# Binder changes against a putative bacterial pterin-4-alpha-carbinolamine dehydratase

The target is a putative pterin-4-alpha-carbinolamine dehydratase from Bacteria.

Target sequence: MSKLSESEVAELLTALTDWELDPESGAIVRHLEFPTFADAIQFVNRVAQDADDHDHHPDIDIRYRRLKVALISHDVGGLTKRDSRMARLIDEQVRRSGM

Starting binder: SRKEIKKRLMNKLEKFYNKVQESVKEGVSPFRIALMIEDFLDVAEDLLEDHIDKEELKKDYEELENLVEAGKLEEALKKLEEVYKKIVEVYRNQ

Modelled complex:
């Protein structure tokens, strides 16, 4: 799986408008906040199932009802199409949560 | 080793193949089915790295994508099975 070029990353971010590039890590990051802690955990569990199904796992930081979700392909040290696909799945999970 | 890497890729291919089959049965959305098929084809491309079948695989992907977009999920499964069997045959001949 090939690391995306700078132009491919720019194109990816135009489609993933709720994600931002972290210039220090090279990951794409989305910040989320839920009405309750239980809602945040349920969301994490749904994302976990998708991650296992697609064999690609985000980094997830949980602070009460706030989440930081980060995607990067550590094996290539950058972003790949797998990150883009998982980001789209996560965006769908956000929509399903009524956010 | 190269042999162990290919074995791992073949196991992953089978896992993704089975997941698509199960997901269609469970009524998973075409959007998600398409992404699962992309995962399968990425593994397939890695397995065929040493063989010049990438143009055929690209055509297979386009047919699969068209079938899923048209909601023809059973036809997409039949096509995916054809692709899977071709890859298994290539793997066994190594």
């Amino acid at each position: 799986m090939s690391k995306l070029s700078e132009s491919e990353v720019a194109e990816l971010l135009t489609a993933l408008t709720d994600w931002e590039l972290d210039p220090e890590s090279g990951a794409i990051v989305r910040h989320l906040e839920f009405p309750t802690f239980a809602d945040a955990i349920q969301f994490v569990n749904r994302v976990a199932q998708d991650a296992d199904d697609h064999d690609h796992h985000p980094d997830i930081d949980i602070r009460y009802r706030r989440l930081k979700v980060a995607l990067i392909s550590h094996d290539v040290g950058g972003l790949t199409k797998r990150d883009s696909r998982m980001a789209r799945l996560i965006d769908e999970q956000v929509r399903r949560s009524g956010m | 080793s190269r042999k162990e890497i290919k074995k791992r890729l073949m196991n992953k291919l089978e896992k993704f193949y089975n997941k698509v089959q199960e997901s269609v049965k469970e009524g998973v959305s075409p959007f998600r089915i398409a992404l699962m098929i992309e995962d399968f084809l990425d593994v397939a491309e890695d397995l065929l790295e040493d063989h010049i079948d990438k143009e055929e695989l690209k055509k297979d992907y386009e047919e699969l994508e068209n079938l899923v977009e048209a909601g023809k999920l059973e036809e997409a499964l039949k096509k995916l099975e054809e692709v899977y069997k071709k890859i298994v045959e290539v793997y066994r001949n190594q």

All the structures here are models, and every outcome is a computed shift in binding that nobody has measured.

## R32S

The first parent is the starting binder. Its R32, on helix 2, forms salt bridges with the target's D50 and E92 and lies against L89 and E92. It also sits near the target's R96, which carries the same charge. This change puts a small, neutral serine there.

The variant is predicted to bind worse, so the parent stays. S32 makes only slight contact with the target's H54 and L89. A few contacts appear elsewhere, including one from the binder's D46 to the backbone of the target's M1, but they don't make up the difference. The likely reason is that serine has no charge to replace the lost salt bridges and little bulk to cover L89.

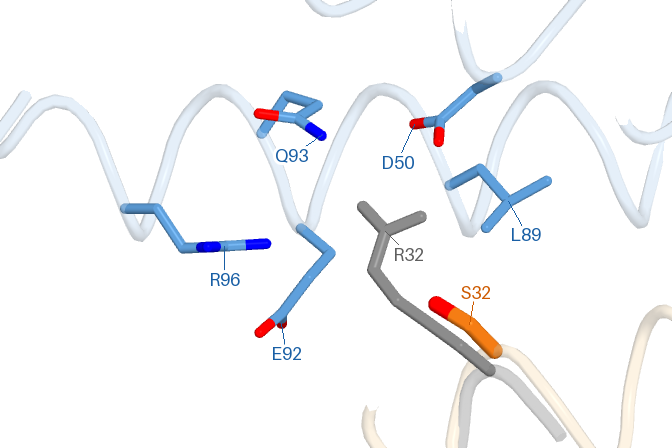
Close-up of R32S with the target's D50, L89, E92, Q93 and R96; the old side chain is gray, the new one orange and the target's residues blue. Each close-up shows one of several predicted models, with close polar atoms joined by dashes; the text goes by what most predictions agree on, which may be fewer bonds.

## F31D + R32H + E38Y

All three positions are on helix 2 and touch the target in the parent. F31 lies against R88 and E92, R32 has the contacts described above, and E38 pairs with R85.

Together the changes are predicted to be severely damaging, and the parent is kept. The model finds no placement it trusts, so there are no new contacts to read. One plausible factor is that the set removes an aromatic side chain and an acid that faces an arginine. The three changes come together, so the blame can't be divided among them.

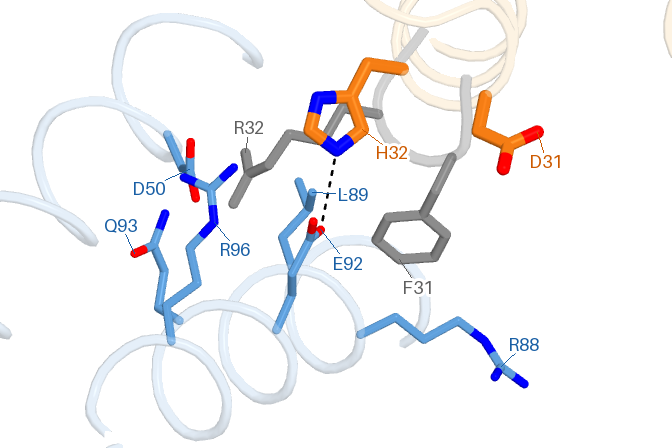
Close-up of F31D and R32H with the target's D50, R88, L89, E92, Q93 and R96.

## K19E + R32Q

K19, on helix 1, forms a salt bridge with the target's D53. K19E reverses that charge, while R32Q keeps a polar side chain at 32 but drops the positive charge.

The predicted effect is strongly negative, and the parent doesn't change. Again the model offers no reliable pose. An acid at 19 would probably repel D53 where the lysine attracted it, but the glutamine at 32 may be just as much at fault.

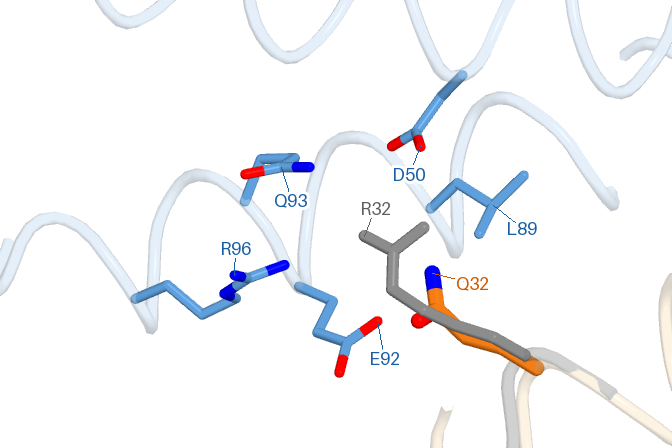
Close-up of R32Q, with the variant laid onto the earlier design's pose, and the target's D50, L89, E92, Q93 and R96.

## M36L

M36 is on helix 2, and its side chain rests against the target's H54. The change swaps one nonpolar side chain for another of similar size.

It is predicted to be advantageous, and M36L becomes part of the parent. L36 still rests against H54. Around it, the binder's K15 gains an H-bond to the backbone of D52, F16 loses its contact with D55, and K12 ends up near R82, a like charge. These shifts are mixed and don't clearly explain the gain. Leucine is less flexible than methionine, so it may simply give up less freedom on binding.

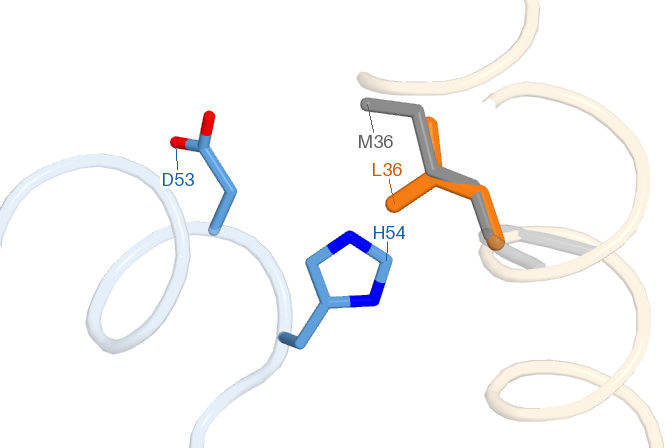
Close-up of M36L with the target's D53 and H54.

## M10F + K15F + R32D

Two of these positions are on helix 1. M10 has no steady contact with the target, while K15 makes the H-bond to the backbone of D52. On helix 2, R32 still pairs with D50 and E92, and R32D reverses its charge.

This variant is computed to be highly unfavorable, and the parent is unchanged. There is no dependable pose to inspect. K15F removes a positive, polar side chain from an acidic part of the target, which could hurt, but the result doesn't show which of the three changes matters most.

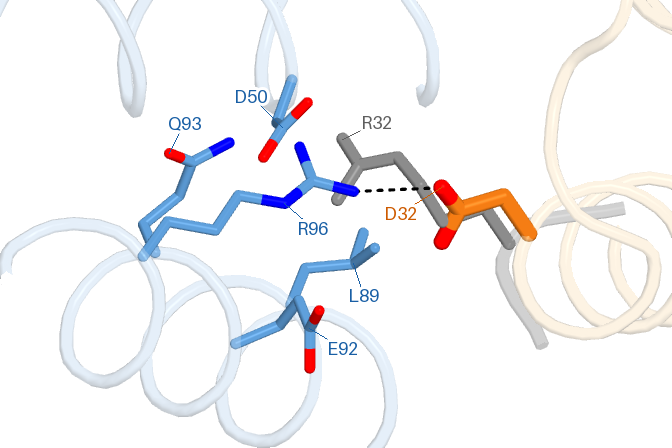
Close-up of R32D with the target's D50, L89, E92, Q93 and R96.

## R2E + R32D + D39E

R32D appears again, with different partners. R2 is on helix 1, away from the target. D39, on helix 2, H-bonds to H54 and forms a salt bridge with R85; D39E lengthens that side chain and keeps its charge.

This time the combination is predicted to bind better, and all three changes are carried forward. D32 now forms a salt bridge with the target's R96, the residue that R32 sat near with a like charge. E39 keeps the contacts of D39 and also lies against R85. Nearby, the binder's S29 gains an H-bond to R96, F31 reaches L89 and L35 reaches R88, while K15 loses its H-bond to the backbone of D52. Turning a like-charge neighbor into a partner is a reasonable explanation, although the three changes aren't separated here.

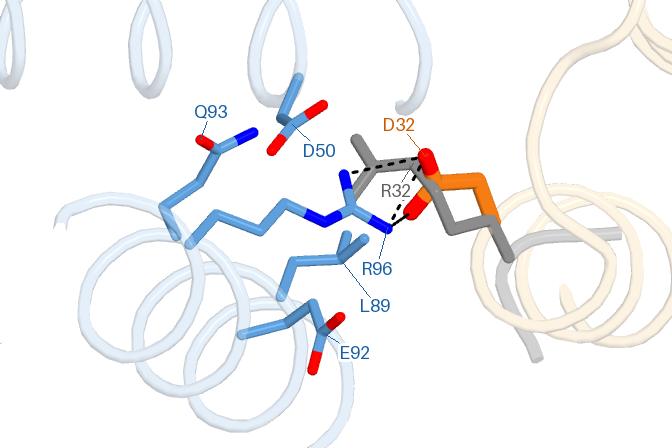
Close-up of R32D with the target's D50, L89, E92, Q93 and R96.

## E39D

This single change puts aspartate back at 39 in the new parent, which has D32. E39 H-bonds to H54, forms a salt bridge with R85 and lies against both.

It is predicted to be very damaging, so E39 stays. The model no longer gives a pose worth trusting. Aspartate has the same charge and is only slightly shorter, and it was acceptable in the starting binder, so the contacts don't explain so large a drop.

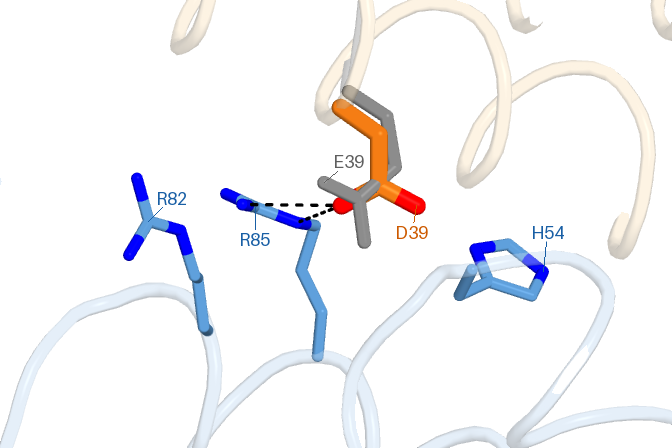
Close-up of E39D with the target's H54, R82 and R85.

## E39A

Here the acid at 39 is removed altogether. The H-bond to H54 and the salt bridge with R85 both depend on the glutamate side chain.

The change is computed to be favorable, and A39 enters the parent. A39 keeps only a nonpolar contact with R85. The binder's E38 also pairs with R85, so a second acid at 39 may add little to offset the cost of burying its charge.

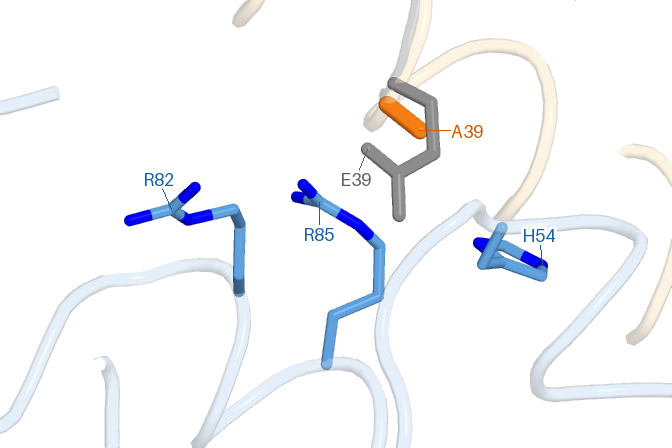
Close-up of E39A with the target's H54, R82 and R85.

## K85N

K85 is on helix 4 and has no steady contact with the target. The change replaces a positive side chain with a neutral polar one.

It is predicted to be tolerated, with binding about the same, and the parent keeps K85. N85 doesn't touch the target either, which fits the lack of any clear effect.

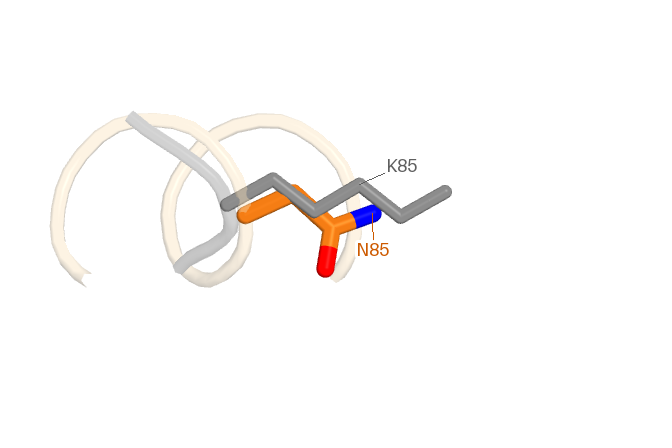
Close-up of K85N, with no target residue close enough to be drawn.

## K15F + A39E + L73K

K15 now only grazes the target's D52, A39 lies against R85, and L73, on helix 4, is away from the interface. The set adds an aromatic ring, restores the glutamate and puts a charge on helix 4.

The predicted effect is negative, and the parent stays as it is. F15 lies against D55, and E39 regains its H-bond to H54 along with salt bridges to R82 and R85. K73 touches nothing on the target. More contacts don't mean better predicted binding here. A39E simply reverses the previous gain, so it probably contributes, but the shares of K15F and L73K remain unknown.

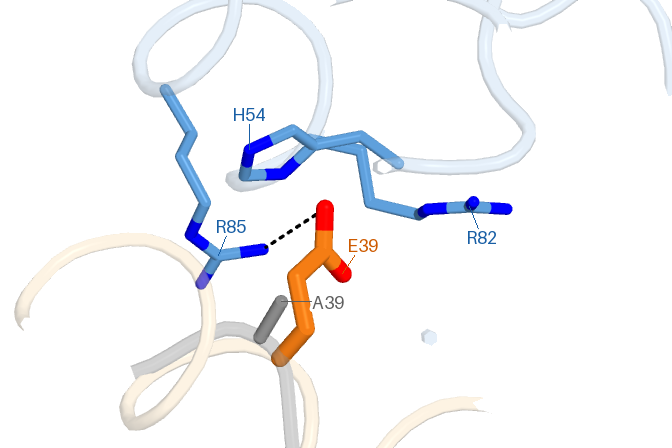
Close-up of A39E with the target's H54, R82 and R85.

## E38W

E38 forms salt bridges with the target's R85 and R88 in this parent. The change replaces the acid with a large, neutral aromatic side chain.

It is predicted to bind far worse, and E38 is retained. The model can't settle on a pose. Losing the negative charge that faces two arginines is the likeliest reason, though tryptophan's bulk could add to the problem.

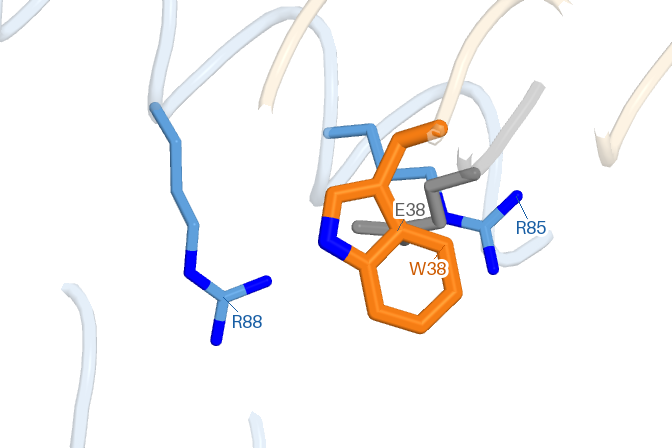
Close-up of E38W with the target's R85 and R88.

## D50G

This is the binder's own D50, in a loop, not the target residue of the same number. It has no steady contact with the target. Glycine removes its side chain.

The predicted change is negligible, and the parent keeps D50. G50 also stays clear of the target, so there is no interface contact to gain or lose.

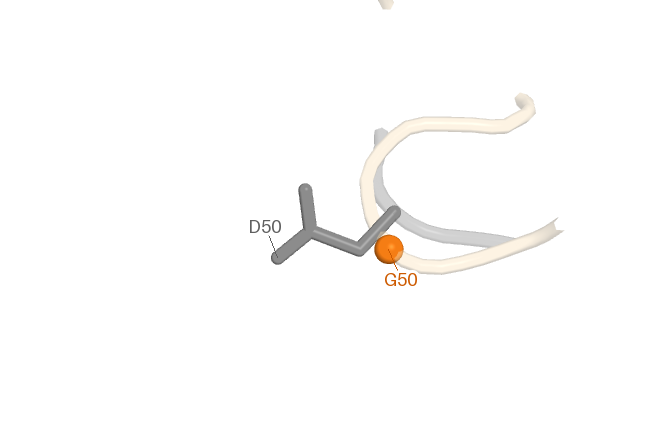
Close-up of D50G, with no target residue close enough to be drawn.

## K7E + A39E

K7 is on helix 1 and doesn't touch the target. A39 has its contact with R85. Both changes introduce a glutamate.

Together they are predicted to be damaging, and neither is kept. E39 again H-bonds to H54 and pairs with R85, while E7 makes no steady contact. The reversal at 39 is enough to account for a loss, in line with the earlier gain from E39A. Whether K7E adds to it can't be told.

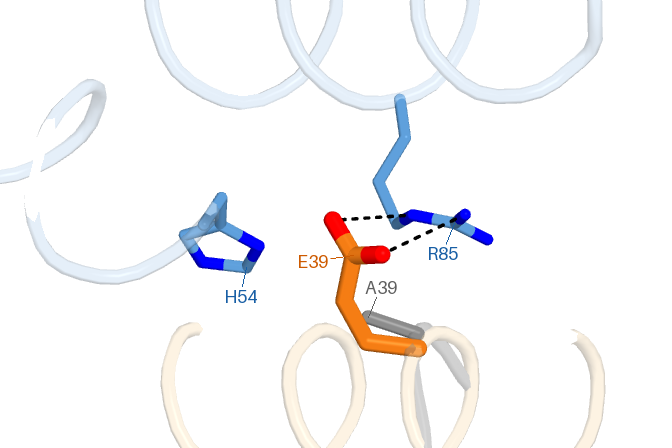
Close-up of A39E with the target's H54 and R85.

## K12S + A34I

K12, on helix 1, forms a salt bridge with the target's D55 but also sits near R82, a like charge. A34, on helix 2, has no steady contact with the target. The changes put a small polar side chain at 12 and a larger nonpolar one at 34.

The pair is predicted to be advantageous, and both changes join the parent. Neither S12 nor I34 steadily touches the target. Relief from the repulsion between K12 and R82 may outweigh the lost salt bridge, but A34I could be responsible for some or all of the gain.

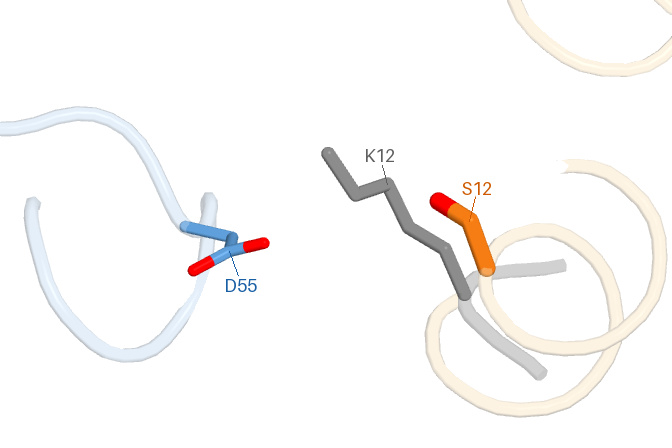
Close-up of K12S with the target's D55.

## K15F

Now K15F is tried alone. In the parent, K15 makes slight contact with the target's D52 and D55.

The variant is computed to be unfavorable, and K15 remains. The binder takes up a different pose, in which F15 lies against R88, L89 and E92, the surface that F31 covers in the parent. The new ring does find contacts, but apparently at the expense of a better overall arrangement.

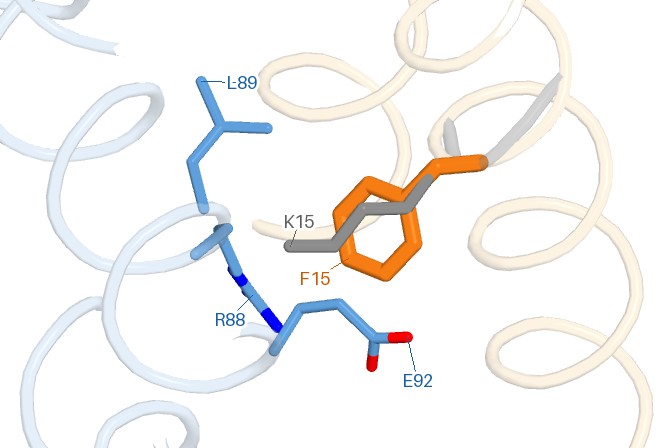
Close-up of K15F, with the old binder laid onto the new pose, and the target's R88, L89 and E92.

## K15F + A39E

The same phenylalanine is now paired with glutamate at 39, where the parent's alanine lies against R85.

The predicted effect is strongly negative, and the parent is retained. The pose shifts again. F15 meets R88, L89 and E92, while E39 H-bonds to S84 and to the backbone of R85 and pairs with R88. Each change is unfavorable on its own in closely related parents, so a larger combined loss is no surprise, even with these polar contacts.

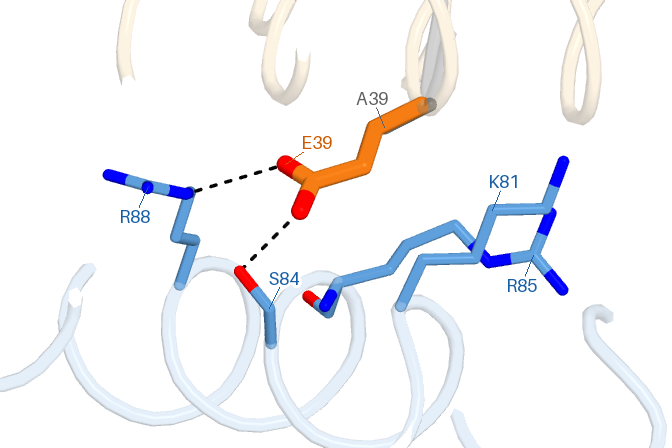
Close-up of A39E, with the old binder laid onto the new pose, and the target's K81, S84, R85 and R88.

## L9H

L9 is on helix 1 and has no steady contact with the target. Histidine makes the position more polar.

The change is predicted to be neutral, and the parent keeps L9. H9 doesn't reach the target either, so the interface gives no reason to expect a difference.

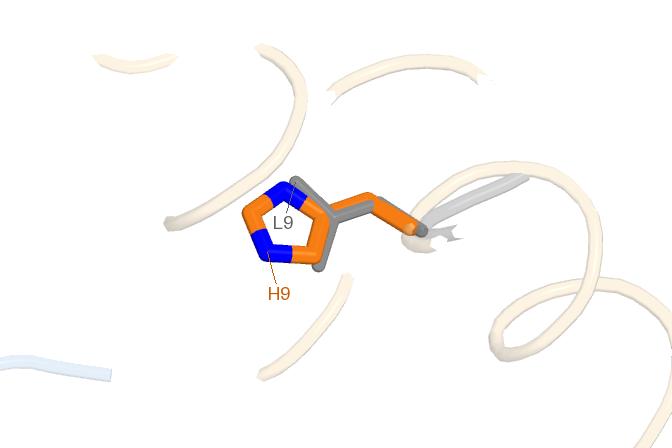
Close-up of L9H, with no target residue close enough to be drawn.

## The final design

The best design is the parent that emerges from K12S + A34I. Relative to the starting binder it carries R2E, K12S, R32D, A34I, M36L and D39A. It is predicted to bind far better than the start, and the model is confident of its interface.

Final binder: SEKEIKKRLMNSLEKFYNKVQESVKEGVSPFDIILLIEAFLDVAEDLLEDHIDKEELKKDYEELENLVEAGKLEEALKKLEEVYKKIVEVYRNQ

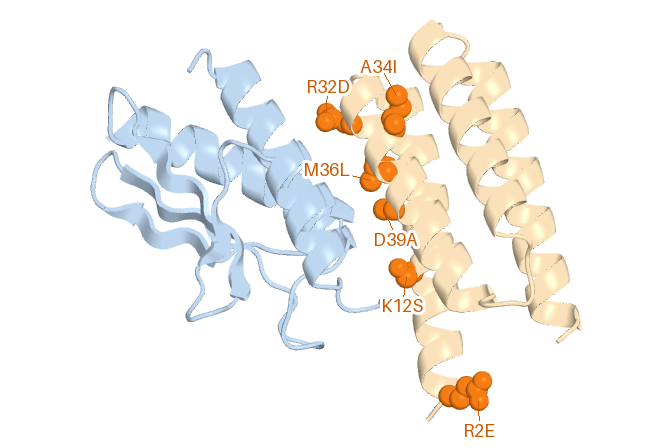
The whole final complex, with the target pale blue, the binder pale orange and the side chains that differ from the start shown as orange spheres.

## What this target wants from a binder

The predictions favor a binder whose helix 2 meets the target's arginine-rich helix with a mix of acids and nonpolar side chains. Position 38 should be acidic, facing R85 and R88: tryptophan alone is predicted to be very damaging there, and tyrosine fails as part of a set. D42 adds salt bridges with K81 and R85. At 32, aspartate can pair with R96, but it succeeds in one combination and fails in another, so its neighbors matter. The neutral serine does worse than arginine.

F31 and L35 cover the surface around R88 and L89, and L36 rests against H54, where leucine is predicted to beat methionine. Position 39 favors a small alanine over an acid, even though glutamate makes more contacts.

Helix 1 faces the target's acidic stretch. K19 pairs with D53, and reversing its charge is a poor bet, although that was tested only alongside R32Q. Lysine is also preferred to phenylalanine at 15. At 12, a positive charge appears dispensable, with the caveat that K12S was tested only with A34I.

The main things to avoid are neutral aromatics in place of E38, a bulky ring at 15, and judging a design by its number of contacts. Changes away from the interface, such as K85N, D50G and L9H, are predicted to matter little.